# Designing a nanobody against an Ada DNA repair metal-binding domain-containing protein

Target sequence: MFNHLTAPTPPDFALRVLHRAGIPADRYDTYVSLPTAAGPLLVATGHGSVTAAVLRRGTPSLDAFETGHRDRTGRSAIRAVRPGIPGLTTAVRTGRARHLPVRLDTVSAVQADILTAVRAVPPGQLRPVGWILSETHRSGISGDDVRAALLHNPASVLIPTHRVTDDLGVPLDTECPGDAAELLRRDEGIDTAEALTLARDGTRFIGSDTTRIFCLPTCAHARRITGPHRVPFGDPADARTAGYRPCKVCRPIAA

Starting nanobody, numbered sequentially along the chain: EVQLVESGGGLVQPGGSLRLSCAASGFTFSSSLMAWFRQAPGKEREGVSGIMIDTGRAYYADSVKGRFTISSDNAKNTVYLQMNSLRPEDTAVYYCARFETEPDGGGWTLLDIYWGKGTLVTVSS

Structure prediction before any mutation:
């Protein structure tokens, strides 16, 4: 390949020109490319917060990303070598991005609240729409509002829309292009084939016949239950009648 | 209307030279930050050289330092890129760019980046 034999120009060239021109850093956003299981993630930051995250495979070029960023946010995005906020590289690598400062001022207030609730879903786990609604702590919203917010996520990967399912446990459509959401789930150890099997069987919860606690199927406690002791439930009323209580960690039903 | 029109590209043998021109119009040239970028087939666009028109200060990517020279002719609103000692890896579409800035009391605000349509440079035996 022709280009693998040449030294590339440093990705921060435009930034170096701006610095020599005396243009203050607070006048623009910077962005970096960070690896993910779904390919490179372009992450923009400004004023100490993430302002965008877009999978490279979801944009035709860096020019298109930069143009779209300015149109959406009103700020130019300039390519940099180093992340603009501490902890960004680790958060992308581990999938633990809940505490990163992320700006949600380009989506509606309803969507911002929903996406904030999505940020609470741990890596390696799935949560249904009903769980997201409960965690949003907002009246007058529905599952359709959640579905819409998943398609308008400005901080792909960092807000983990790929971890959200319908009420039967089937992953929902998100902003992620193509098979990117599945690649992200697989990298986190989420078994989508098992989730689909459970959904097909009508299993929404897994209980332990030893502890009499029922969980969402991907809860860490549920995953430790050995095969003979796993009790499937479709209806939380059946679990309650059988003497089971909801897990306090994954909180599988709304309070 | 901002217009940036590149010219001077072509086919050249390794070790050869080309001079690219970028004729600029539709903005105040003397206060502009201008640059050359390039994009090789299958690669991302990368910066080559930049110039502050008002001071003449120039900046170069490490891969082209000593071989390329950026300059301007302010009377003609034109930026040049003199490319010497060309190598096959310099093959790319070369784009002229203008960084649109605005003074704001104590500094500068970046408003936009404008791109020309590009001129093809091929370095091949």
């Amino acid at each position: 390949m022709f280009n693998h034999l040449t030294a590339p120009t440093p990705p921060d060239f435009a930034l170096r020109v701006l610095h020599r021109a005396g243009i203050p850093a607070d006048r623009y956003d910077t962005y970096v490319s960070l690896p993910t299981a779904a390919g490179p993630l372009l992450v923009a930051t400004g004023h100490g917060s993430v302002t965008a995250a877009v999978l490279r495979r979801g944009t035709p070029s860096l020019d298109a990303f930069e143009t779209g960023h300015r149109d959406r946010t009103g700020r130019s995005a300039i390519r940099a070598v180093r992340p603009g906020i501490p902890g960004l590289t680790t958060a992308v690598r581990t999938g633990r991005a809940r505490h990163l400062p992320v700006r949600l001022d380009t989506v509606s207030a309803v969507q911002a609240d929903i996406l904030t609730a999505v940020r609470a879903v741990p890596p390696g786990q799935l949560r249904p729409v009903g769980w997201i609604l409960s965690e949003t702590h907002r009246s007058g919203i529905s599952g359709d509002d959640v579905r819409a917010a998943l398609l308008h996520n400005p901080a792909s990967v960092l807000i983990p829309t790929h971890r959200v399912t319908d009420d039967l446990g089937v992953p929902l459509d998100t902003e992620c292009p193509g098979d990117a959401a599945e690649l992200l789930r697989r990298d986190e150890g989420i078994d989508t084939a098992e989730a689909l099997t459970l959904a097909r069987d009508g299993t929404r919860f897994i209980g332990s016949d030893t502890t009499r606690i029922f969980c969402l199927p991907t809860c860490a406690h549920a995953r430790r239950i050995t095969g003979p002791h796993r009790v499937p439930f479709g209806d939380p009323a059946d679990a309650r009648t059988a003497g089971y209580r909801p897990c306090k960690v994954c909180r599988p039903i709304a309070a | 209307e901002v217009q940036l029109v590149e010219s001077g590209g072509g086919l050249v043998q390794p070790g050869g030279s080309l001079r690219l021109s970028c004729a600029a119009s539709g903005f105040t040239f003397s206060s502009s930050l201008m640059a050359w970028f390039r994009q090789a087939p299958g690669k991302e666009r990368e910066g080559v050289s930049g110039i502050m028109i008002d001071t003449g200060r120039a900046y170069y990517a490490d891969s082209v330092k000593g071989r390329f020279t950026i300059s301007s002719d302010n009377a003609k609103n034109t930026v040049y890129l003199q490319m010497n000692s060309l190598r096959p890896e310099d093959t790319a579409v070369y784009y002229c760019a203008r960084f649109e800035t605005e003074p704001d009391g104590g500094g500068w605000t970046l408003l936009d980046i404008y791109w020309g349509k590009g001129t093809l440079v091929t370095v091949s035996s």

Every structure and every effect on binding described here comes from computation, with no experimental measurement behind it.

## CDR3 and its surroundings

What does L111M/D112S do to the starting design? It is predicted to diminish binding. In the binder's CDR3, Leu111 grazes the target's Arg70 and Ser76, while Asp112 rests against Arg70. The variant has no reliable pose, so the cause is unclear. The starting design remains the template for further substitutions.

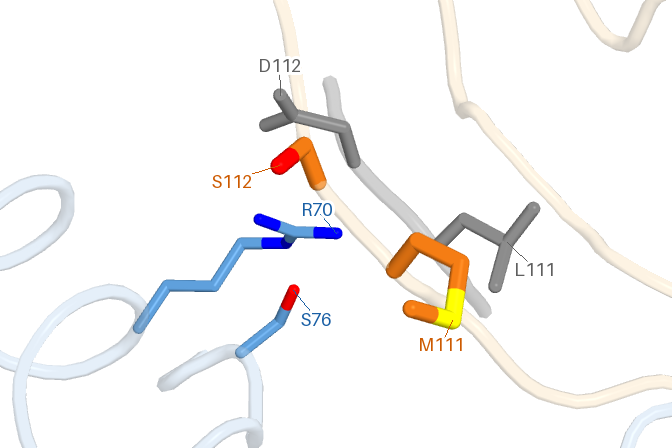
L111M/D112S near the target's Arg70 and Ser76, with old side chains gray, new ones orange and target residues blue. Each close-up shows one of several predicted models, with close polar atoms joined by dashes; the text goes by what most predictions agree on, which may be fewer bonds.

How about W108R/L110F, in the same loop? This variant outperforms the template in silico and replaces it. Trp108 lay against the target's Ile23, and Leu110 against Leu18, Ser76 and Ile78. Neither new residue holds a consistent contact, and the binder's Trp115 loses its hydrogen bond to target Asp63. The contacts do not explain the gain.

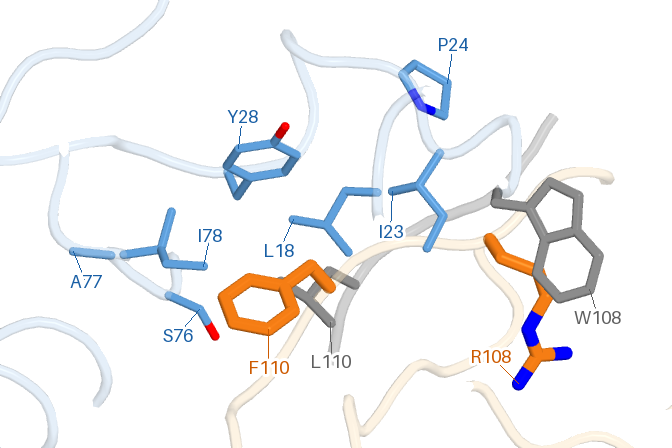
W108R/L110F with target residues including Leu18, Ile23, Ser76 and Ile78.

What follows from D104E/T109V/D112R, which includes a charge reversal? It is expected to enhance affinity and becomes the template. Asp112 paired with the target's Arg70, whereas Arg112 forms a salt bridge with Asp63, on the acidic part of the same helix. Glu104 gives up a faint contact with target Arg27, and Val109 only brushes the residue that threonine leaned on, again Arg27. Binder Glu44 also gains a salt bridge to target Arg79. The new charge pairs may help, but no substitution is isolated.

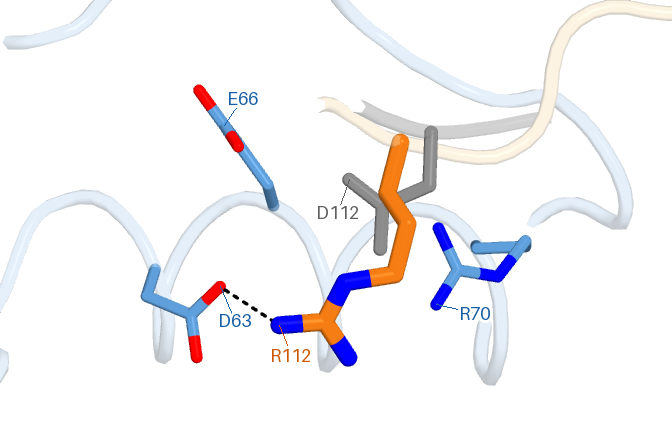
D112R beside the target's Asp63, Glu66 and Arg70.

Does L33I/E100A/F110L, reaching into CDR1, change the picture? It is predicted to boost binding and is carried forward. The binder settles into a different pose. Ile33 keeps the target's Ala21 and trades Val17 for Ile23, while position 100 has no stable contact either way. Phe110 had come to lie on the target's Leu18, Ile23, Ser76 and Ile78, but Leu110 sits against Arg27 and Arg75. Binder Arg112 loses its salt bridge, and Leu111 now occupies the patch around target Leu18 and Ile78. The gain may come from this reseating of the whole loop.

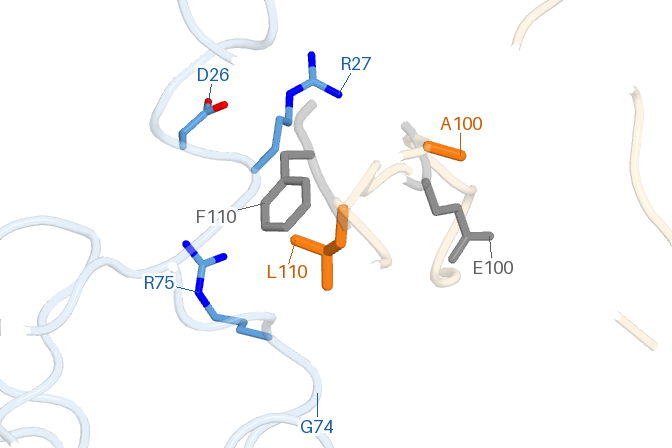
F110L and E100A, with the old binder laid onto the new pose near the target's Asp26, Arg27, Gly74 and Arg75.

What happens with L110A/L111Q/R112P? It is predicted to be very harmful and is dropped. In the template, Leu111 nestles among the target's Leu18, Arg27, Tyr28 and Ile78, and its backbone hydrogen-bonds to Arg27 and Ser76. Beside it, binder Arg112 bonds to the backbone of target Gly74. No dependable pose emerges for the variant. Plausibly, alanine offers less packing, glutamine suits the greasy patch poorly, and proline constrains the loop.

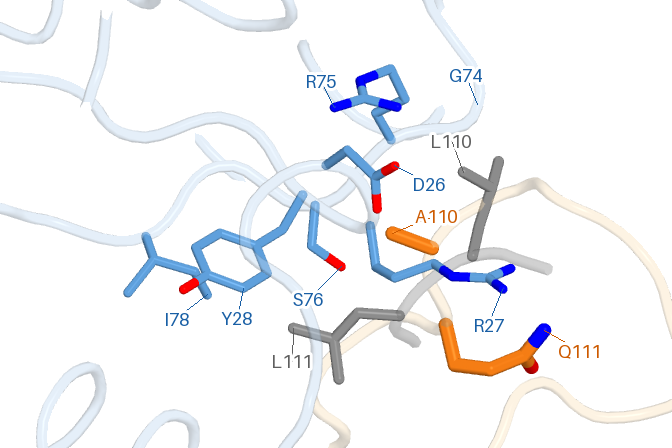
L110A and L111Q among target residues including Arg27, Tyr28, Arg75 and Ile78.

## CDR1, CDR2 and the middle of CDR3

What does Y59E/V109L bring? It is predicted to be harmless but no improvement, so the template stays. In CDR2, Tyr59 leans on the target's Arg20, and Glu59 adds a salt bridge to it and touches Val17. However, the binder's Arg57 now approaches Arg20, which may offset the attraction. Leu109 still lies against target Arg27 but lacks valine's backbone hydrogen bond.

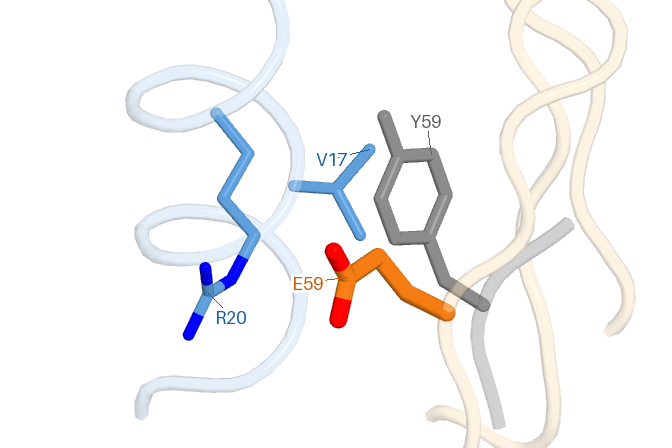
Y59E beside the target's Val17 and Arg20.

And I33L/L110Y, an isomer swap alongside an aromatic ring? It underperforms in silico and is set aside. Leu33 touches the target's Val17 instead of Ala21 and Ile23. Tyr110 keeps target Arg75 but loses Arg27, and binder Arg112 lets go of Gly74. New framework contacts with target Thr9 apparently do not compensate.

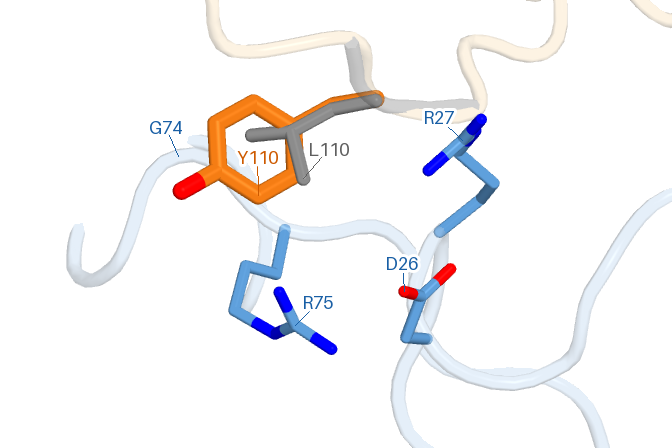
L110Y near the target's Asp26, Arg27, Gly74 and Arg75.

How does M52E/L111K/I113L fare? It is expected to reduce affinity and is not kept. Glu52 meets the target's Ala21 as methionine did, and Leu113 keeps Ile78 but loses Ser76. The pose moves, and Lys111 abandons leucine's packing, leaving backbone hydrogen bonds to target Arg70 and Ser76. A charged side chain probably fits the hydrophobic patch badly.

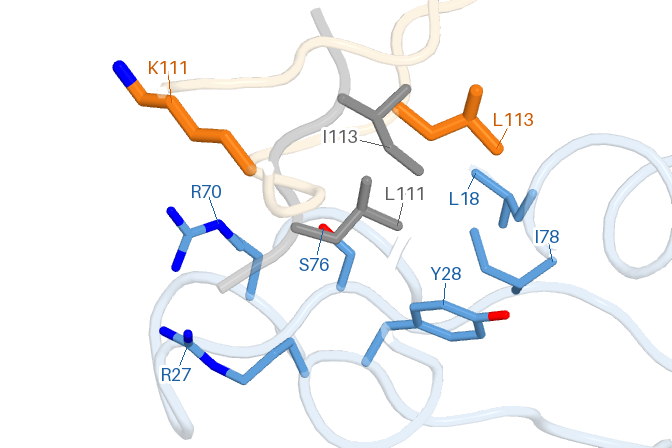
L111K and I113L with the target's Leu18, Arg27, Tyr28, Arg70, Ser76 and Ile78.

Where does Y59M/V109Y/L110S lead? It performs about as well as the template in silico and does not displace it. Met59 extends beyond the target's Arg20 to Phe13, Arg16 and Val17, and Tyr109 stays on Arg27 without the backbone bond. Ser110 only skims target Arg27 and Gly74. Gains and losses may cancel, but position 110 evidently need not always be bulky.

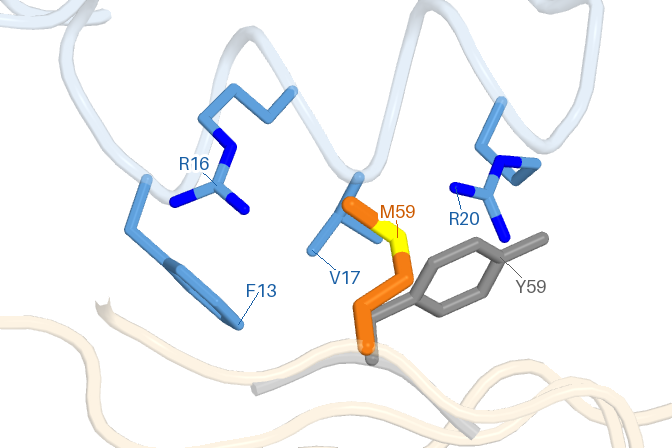
Y59M along the target's Phe13, Arg16, Val17 and Arg20.

What about M52E/A58T/L111K? It is predicted to diminish binding sharply, and the template stands. Glu52 still touches the target's Ala21, and position 58 has no lasting contact before or after. The binder again shifts, and Lys111 forfeits the packing on target Leu18, Tyr28 and Ile78, ending up near the like charge of Arg70. Repulsion may compound the lost packing, though M52E accompanies the lysine both times.

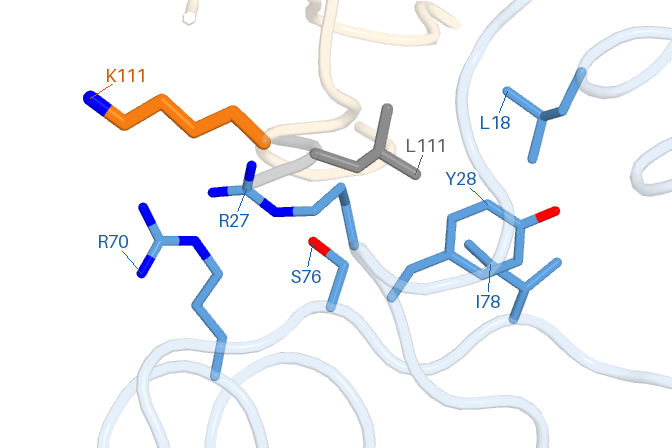
L111K with target residues including Leu18, Tyr28, Arg70 and Ile78.

## The ends of CDR3 and the neighbouring loops

What is the effect of F99L/L110N? It is predicted to be strongly harmful and is discarded. Phe99 covers the target's Ala14 and Leu18, while Leu110 rests on Arg27 and Arg75. The variant yields no trustworthy pose. Since polar serine was tolerated at 110, suspicion falls more on the lost ring.

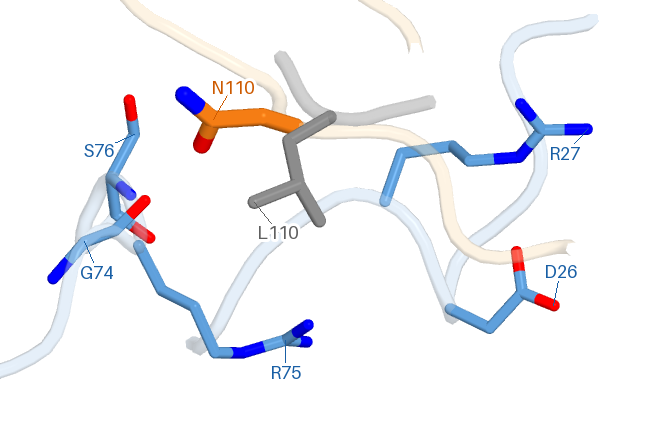
L110N, with the variant laid onto the template's pose near the target's Arg27, Gly74 and Arg75.

How does G50V/M52L/I113H compare? It underperforms badly in silico and is rejected. Val50 reaches the target's Phe13 and Val17, where glycine hardly touched Phe13, and Leu52 keeps Ala21. His113 retains isoleucine's packing on target Ser76 and Ile78 and adds hydrogen bonds to Glu66, Ser76 and the Ala77 backbone. Yet binder Phe37, Glu44 and Val109 lose their packing on Phe13, Leu62 and Arg27, respectively. Crowding or the cost of burying polar groups might outweigh the new contacts.

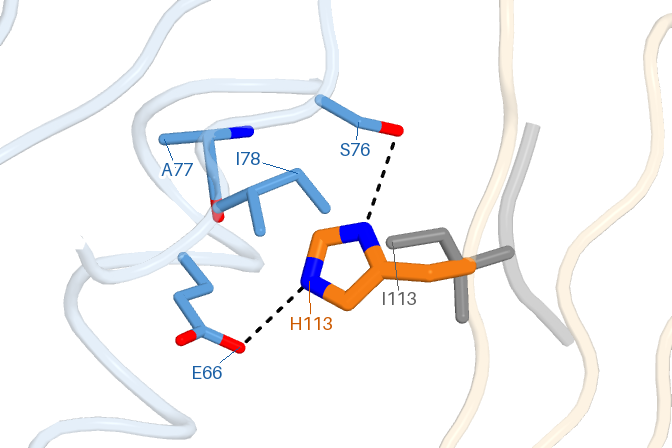
I113H beside the target's Glu66, Ser76, Ala77 and Ile78.

What comes of I33L/D54S/L111K? It is expected to reduce affinity greatly, leaving the template in place. Leu33 exchanges the target's Ile23 for Val17, and position 54 makes no firm contact in either form. Lys111 again loses leucine's packing as the pose changes, and binder Arg45 parts from target Asp63. With Met52 intact this time, lysine is the common factor in these shifted poses.

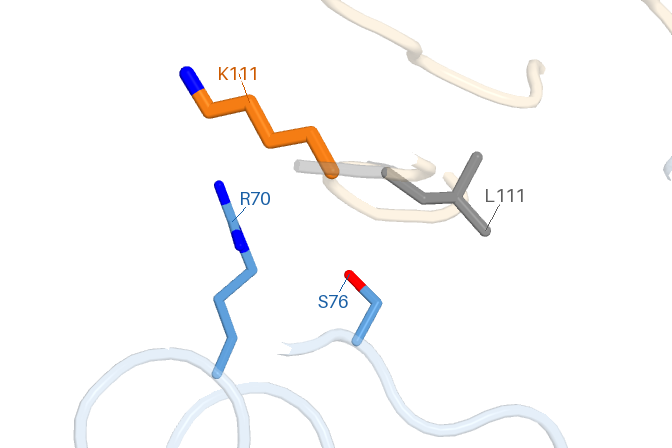
L111K near the target's Arg70 and Ser76, with the old binder laid onto the new pose.

And T55N/F99L/L110F? It is predicted to be highly harmful and goes no further. Thr55 had no regular target contact, whereas Phe99 and Leu110 both packed against the target. With no credible pose to inspect, the cause is uncertain, though F99L again accompanies a large loss.

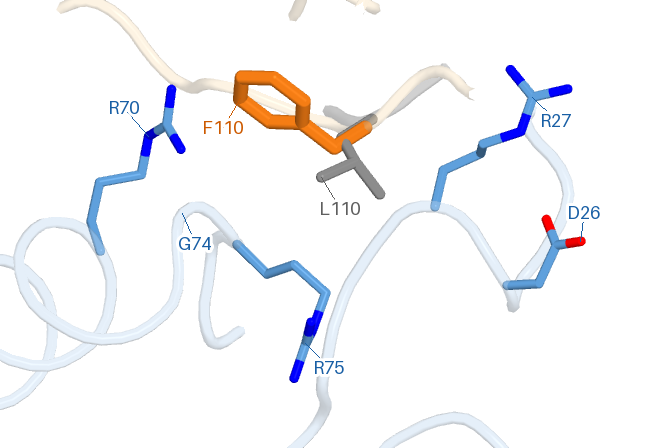
L110F with the target's Asp26, Arg27, Arg70, Gly74 and Arg75.

What does F99I/R112K do, conserving hydrophobicity and charge? It is predicted to diminish binding severely and is not adopted. Ile99 still touches the target's Ala14 and Leu18 and adds Val17. Lys112 pairs with target Asp63 instead of bonding to Gly74. The pose slides, and binder Arg45 loses its own bridge to Asp63. Hydrophobicity alone may not replace the shape of the ring at 99.

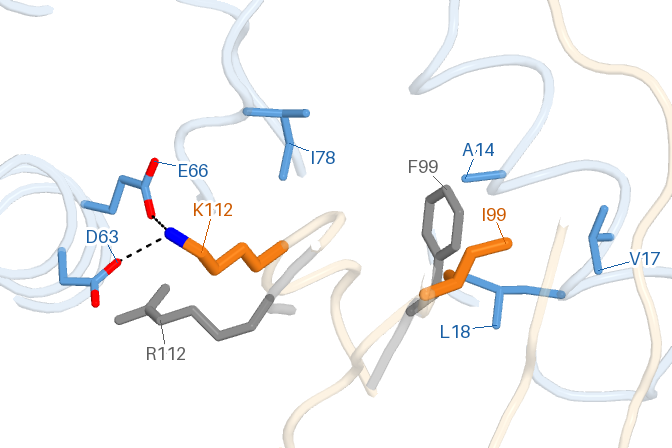
F99I/R112K with target residues including Ala14, Leu18 and Asp63, the old binder laid onto the new pose.

What should we expect of Y59H/T101F? It falls far short of the template in silico and is not retained. His59 adds the target's Phe13 and Arg16 to Arg20, Phe101 meets Ile23 as threonine did, and binder Arg112 loses its bond to Gly74. These contacts hardly explain so large a drop. Position 59 tolerated other residues, so bulk at 101 is a tentative suspect.

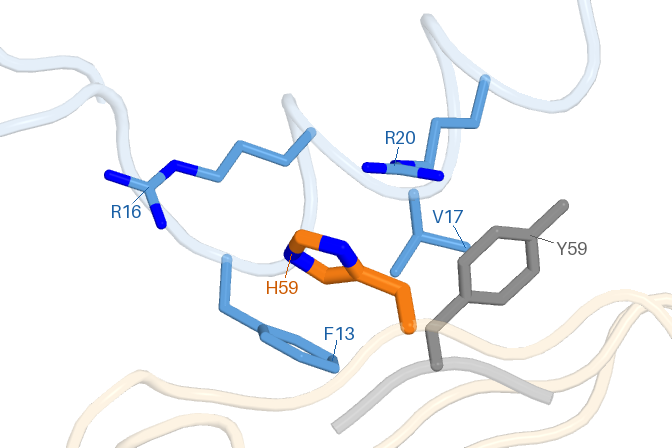
Y59H beside the target's Phe13, Arg16, Val17 and Arg20.

## What the target wants

The best design carries L33I/E100A/D104E/W108R/T109V/D112R, with leucine restored at 110. It far outperforms the starting nanobody in silico, and its interface is modelled with confidence.

Its sequence: EVQLVESGGGLVQPGGSLRLSCAASGFTFSSSIMAWFRQAPGKEREGVSGIMIDTGRAYYADSVKGRFTISSDNAKNTVYLQMNSLRPEDTAVYYCARFATEPEGGGRVLLRIYWGKGTLVTVSS

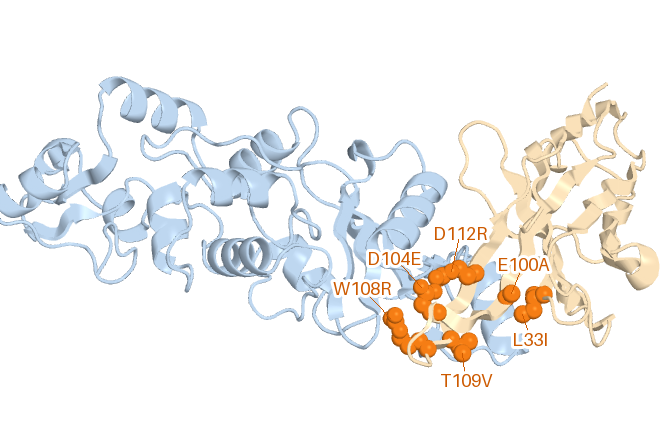
The final complex, with the target pale blue, the binder pale orange and side chains that differ from the start as orange spheres.

The predictions favor a hydrophobic core supplied by CDR3: Leu111 among the target's Leu18, Tyr28 and Ile78, aromatic Phe99 over Ala14 and Leu18, and Ile113 against Ser76 and Ile78. They also favor a loop placed to hydrogen-bond with target Arg27, Ser76 and Gly74, through the backbones of binder residues 109 and 111 and through Arg112.

Around this core, the binder's Ile33, Met52 and small Thr101 cover the target's Ala21 and Ile23. In the framework, Phe37 meets target Phe13, and Arg45 supplies a positive charge for Asp63. Binder positions 59 and 109 appear permissive, and 110 accepts leucine or, in one combination, serine.

Because substitutions always came in groups, each preference is an inference. The predictions argue most consistently against lysine at 111 and against losing the ring at 99, and more tentatively against leucine at 33, bulk at 101 and new contacts that come at the expense of the established packing.